The starting design was an 83-residue minibinder, modelled against an Lcl C-terminal domain-containing protein from Oceanospirillaceae.

Target sequence: MHRYFMVCMLLLGSSYSGLVSANDDGFSGRFTVHEDGVVLDTLTGLTWQRCSLGARWQAEQGCLGEPELMTLAEAKFAAAQSGDGWRVPSIEELYSLVAPEQVNPAINATVFPDIIDSSEGAPYWSVTPIAELPPLTYYVDFMSGRVDGHSDGFALSVRLVRGE

Starting design: ETERERERERERERAKELIIELVYAIDAIKEEERELRKEGGEEAKEIIKELKKEKKELRRQLREVLANPPDNSSLTDLFLQLN

The binder lay against the target mainly along its first helix. At one end, binder K16 formed a salt bridge with target E132, and I19, I20, V23 and Y24 covered a largely nonpolar patch around target L133, P135 and L136. Further along, binder D27, K30 and E31 gathered around target H150, S151 and F154, while R34 and R37 paired with target E120. In the binder's tail, T76 rested on target V147. All structures and binding effects described here are computational predictions, with no measurement behind them.

## Position 27

The first candidate swapped D to V at position 27, and predicted affinity was far lower. The aspartate had hydrogen-bonded to target H150 and S151 and packed against H150 and F154. With valine, no reliable pose emerged, probably because its nonpolar side chain could not supply those bonds.

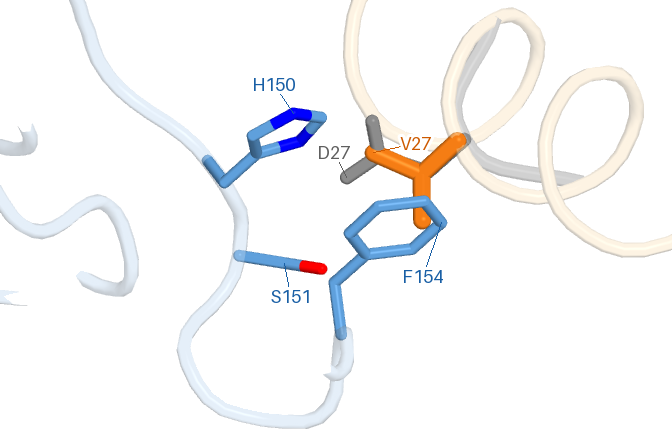
D to V at position 27, laid onto the earlier pose near target H150, S151 and F154, with the old side chain gray, the new one orange and target residues blue. In every panel, a dashed line is a polar contact in that particular model; a bond that most other predictions lack is treated as absent in the text.

## Position 77

Swapping D to F at position 77 strengthened the modelled interaction. Neither residue made steady contact with the target from this tail position. The pose shifted and binder K30 lost its hydrogen bond to target H150, so the contacts did not explain the gain. This candidate became the current lead.

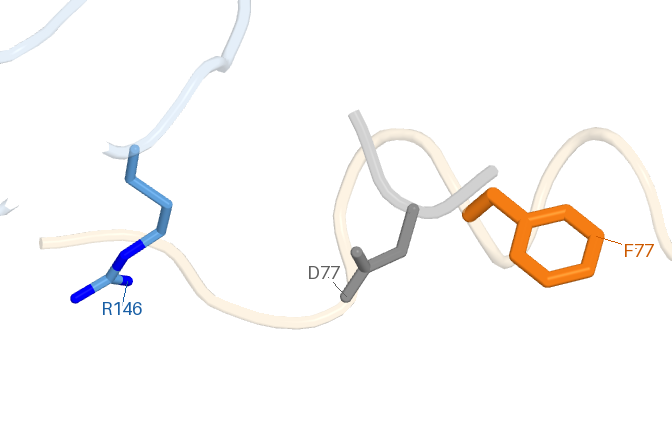
D to F at position 77, with target R146.

## Positions 62 and 82

With L to K at position 62 and L to P at position 82, predicted affinity was higher. In the second helix, where leucine had made no steady contact, K62 formed a salt bridge with target D148. In the tail, L82 had only grazed D148, whereas P82 packed against target Y95. Binder K30 also regained its bond to target H150, although D27 lost one to S151. Either swap could have supplied the benefit, and both were carried forward.

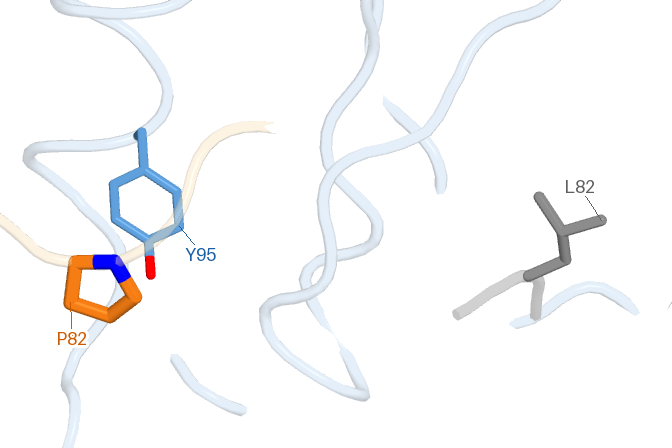
L to P at position 82 beside target Y95, with the old binder laid onto the new pose.

## Positions 27 and 81

The modelled interaction weakened after D to N at position 27 and Q to N at position 81. Binder N27 still touched target H150, but hydrogen-bonded to the G149 backbone in place of H150 and S151, and left F154. Position 81 made no steady contact either way. Binder K30 found new partners, while R12 and K16 lost their salt bridges to target E132. Removing the carboxylate may have unsettled the helix's placement, though the swaps were not separated. Neither was kept.

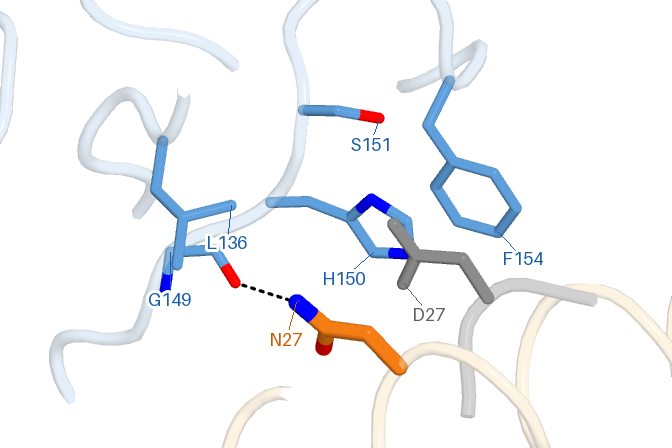
D to N at position 27, with target L136, G149, H150, S151 and F154.

## Positions 37 and 78

Pairing R to M at position 37 with L to R at position 78 lowered predicted affinity. Binder R37 had hydrogen-bonded to target S119, which methionine only brushed. L78 had packed against target E132 and L133 and made a backbone hydrogen bond to Y138, whereas arginine held no steady contact. The pose moved, and binder K55 and R59 paired with target E120 as R34 let go. Either loss could have mattered, and the current lead stood.

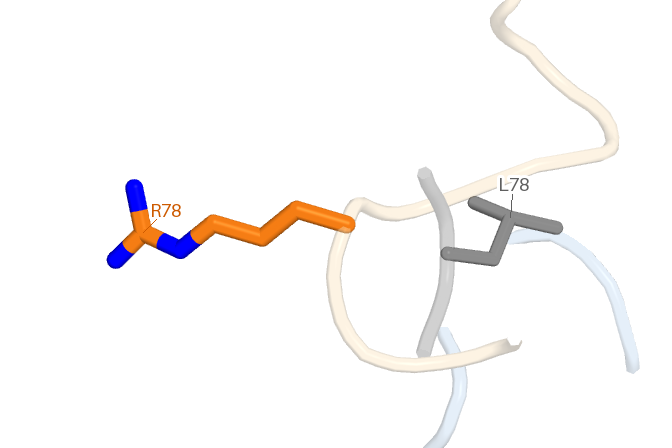
L to R at position 78, with the old binder laid onto the new pose and no target residue close enough to draw.

## Position 20

Swapping I to W at position 20 made the modelled interaction much weaker. The isoleucine had nestled against target L133 and P135, but the tryptophan candidate had no dependable pose and was dropped. Its large, rigid ring was probably too bulky for this patch.

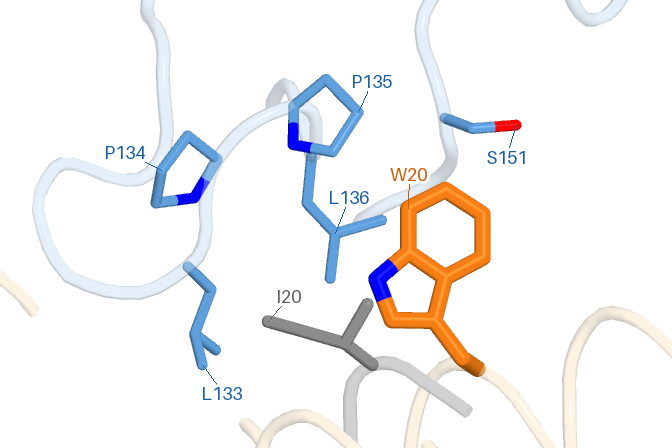
I to W at position 20, with target L133, P134, P135, L136 and S151.

## Positions 79 and 80

After F to Y at position 79 and L to N at position 80, predicted affinity was essentially unchanged. Binder F79 had packed against target D148, and L80 against V147. Now Y79 lay on V147 while N80 skimmed target Y95. The tail seemed able to rearrange around more polar residues, but neither swap was retained.

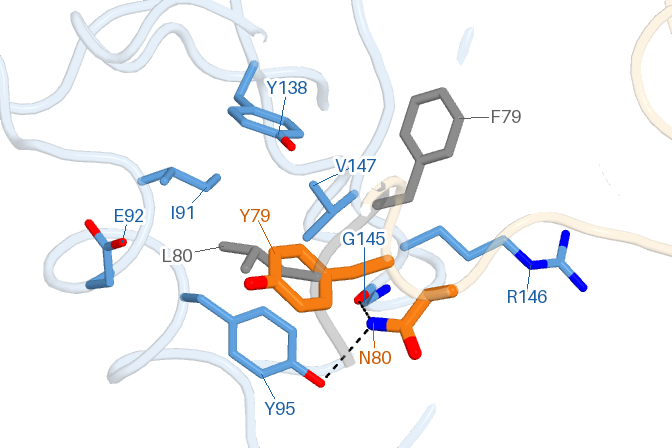
F to Y at position 79 and L to N at position 80, with target residues including Y95, Y138 and V147.

## Position 34

Predicted affinity fell sharply with R to A at position 34. The arginine had formed a salt bridge with target E120, packed against F154 and hydrogen-bonded to the A155 backbone. Alanine has neither the reach nor the charge for this, which probably explained why the discarded candidate found no convincing pose.

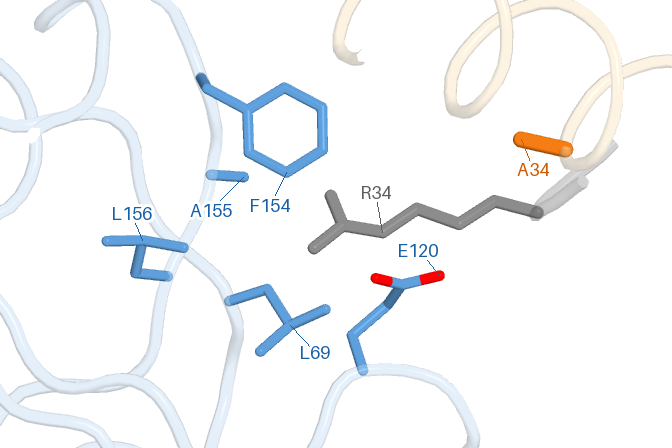
R to A at position 34, with target L69, E120, F154, A155 and L156.

## Position 31

Swapping E to M at position 31 left the modelled interaction about as strong as before. Both side chains packed against target F154, suggesting that this contact did not depend on charge. The current lead kept its glutamate.

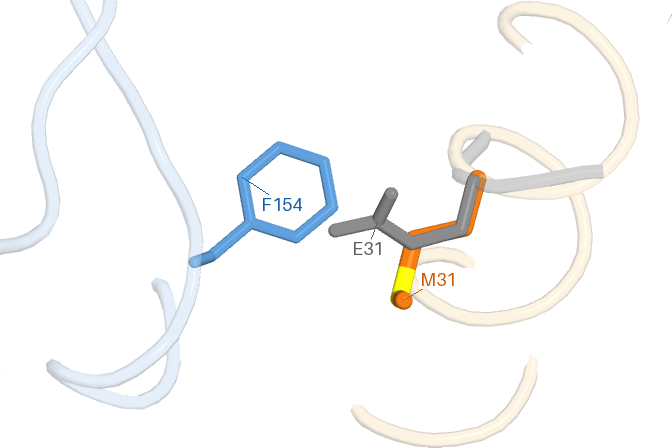
E to M at position 31, beside target F154.

## Positions 34 and 79

A candidate with R to Y at position 34 and F to N at position 79 had far lower predicted affinity. No trustworthy pose replaced the one in which binder R34 engaged target E120, F154 and A155, and F79 touched D148. Tyrosine cannot form a salt bridge, so the earlier alanine result pointed toward position 34, although N79 may have contributed. Both swaps were set aside.

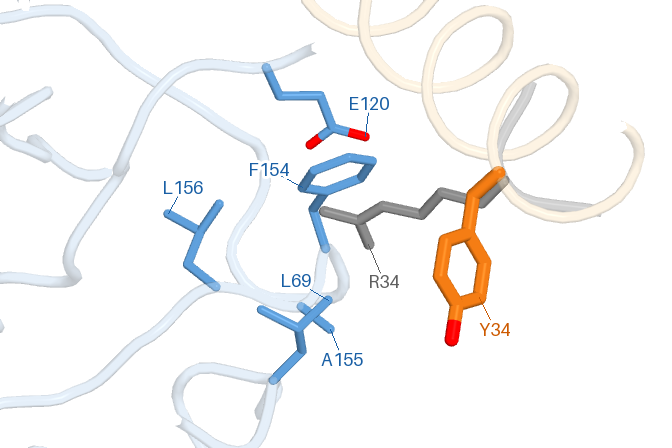
R to Y at position 34, laid onto the earlier pose near target L69, E120, F154, A155 and L156.

## Position 27 again

Swapping D to E at position 27 raised predicted affinity. Glutamate preserved the bonds to target H150 and the S151 backbone, kept the packing against H150 and F154, and added a further hydrogen bond to S151. Binder R34 also came to touch target L69. The extra methylene probably let the same acidic group reach its partners more comfortably, and this candidate became the current lead.

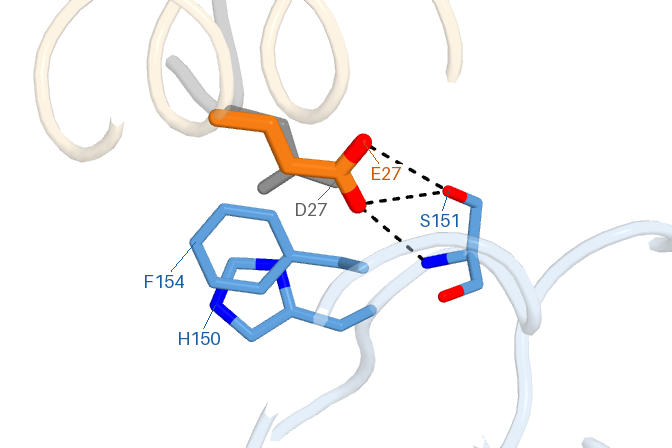
D to E at position 27, with target H150, S151 and F154.

## Position 82

The modelled interaction hardly changed with P to E at position 82. In the current lead the proline only grazed target Y95, and glutamate made no steady contact. This hinted that K62 had supplied the earlier joint gain, without establishing it. Proline stayed.

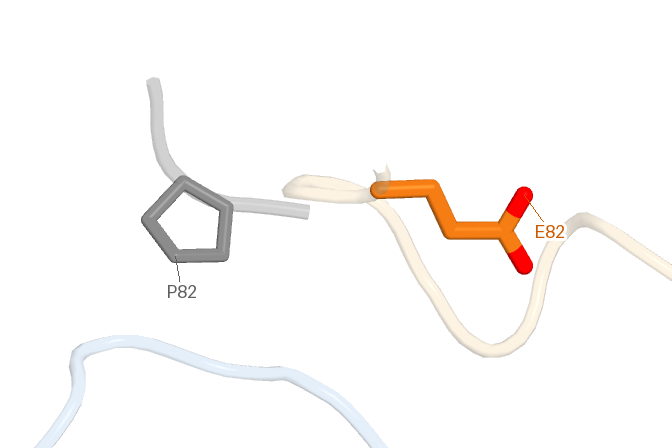
P to E at position 82, with the old binder laid onto the new pose and no target residue within drawing range.

## Position 69

With P to M at position 69, the modelled interaction grew stronger. Neither residue in this binder loop touched the target steadily. Nearby, however, binder L75 gained packing against target E132, and F77 against I91 and E92, while I20 and L78 left target L133. Removing proline's backbone constraint may have let the tail settle better. The swap joined the current lead.

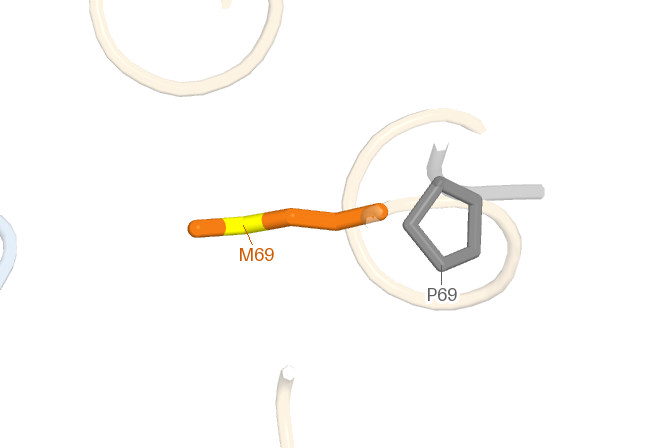
P to M at position 69, with no target residue near enough to show.

## Position 27 once more

Swapping E to D at position 27 gave much lower predicted affinity. Aspartate held on to target H150 and F154 but lost the hydrogen bonds to S151. Binder K30 and R37 also disengaged from target E120, and R34 from L69. The drop exceeded the earlier gain from the opposite swap, perhaps because the altered design relied more on glutamate's reach. E27 remained.

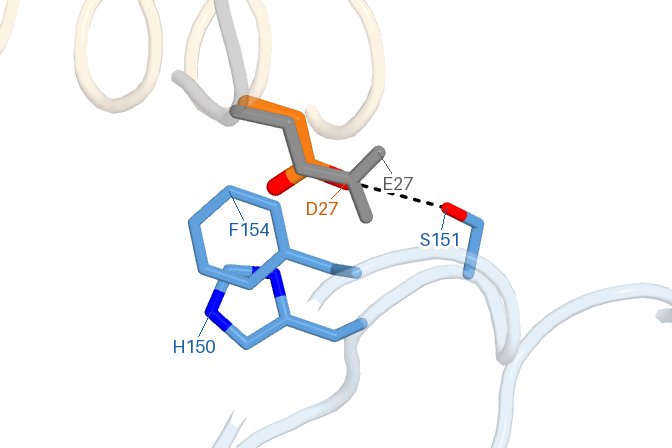
E to D at position 27, with target H150, S151 and F154.

## Position 77 again

Predicted affinity held roughly steady with F to M at position 77. Phenylalanine had packed against target I91, E92, Y138 and V147, and methionine retained all but E92. A sizeable nonpolar side chain apparently sufficed, aromatic or not. The current lead kept F77.

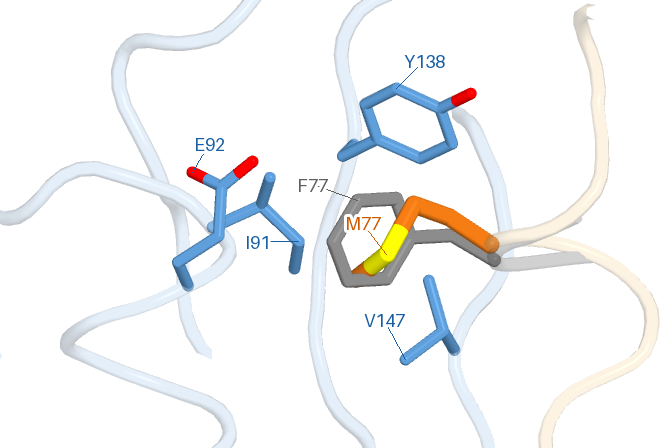
F to M at position 77, with target I91, E92, Y138 and V147.

## Position 33

Swapping E to T at position 33 made little difference to the modelled interaction. Glutamate had lightly touched target S119 and E120, and threonine brushed only S119. Binder R37 lost its salt bridge to target E120, and R34 its packing there, without evident cost. The swap was not adopted.

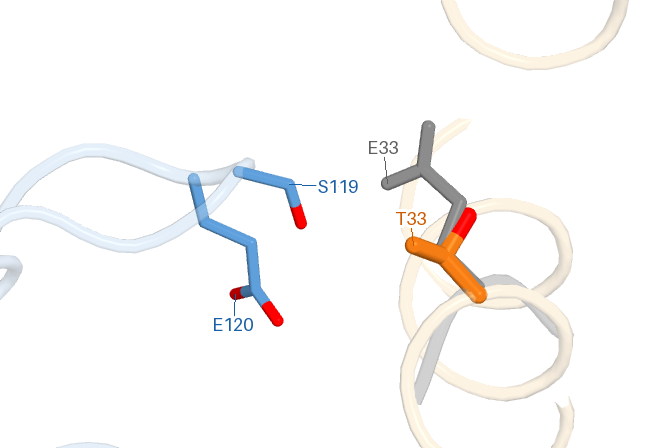
E to T at position 33, with target S119 and E120.

## The final design and the target's preferences

The best design carried E27, K62, M69, F77 and P82. Its predicted affinity was far higher than that of the start, and its interface was modelled with confidence.

Final design: ETERERERERERERAKELIIELVYAIEAIKEEERELRKEGGEEAKEIIKELKKEKKELRRQKREVLANMPDNSSLTFLFLQPN

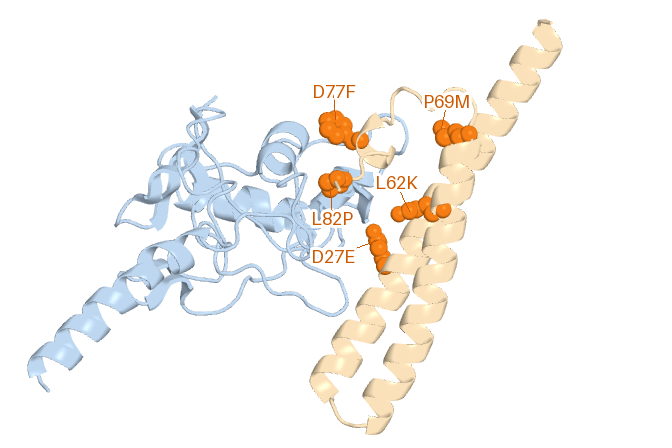
The whole final complex, with the target pale blue, the binder pale orange and side chains that differ from the start as orange spheres.

The predictions favored an interface carried by the first helix. Binder position 27 did best with glutamate, an acid long enough to bond with both target H150 and S151. Position 34 favored arginine, linking target E120, F154 and A155, and position 20 a moderately sized aliphatic residue against the patch around target P135. Basic residues facing target E132, E120 and D148 accompanied these anchors, though most were not tested singly.

In the tail, the models favored a sizeable nonpolar residue at position 77, against target I91, Y138 and V147, and methionine over proline at position 69. Positions 31, 33 and 82, and 79 and 80 together, tolerated the swaps tried. The predictions argued against a short or nonpolar side chain at position 27, tryptophan at 20 and loss of arginine at 34, and less certainly against replacing R37 and L78 together.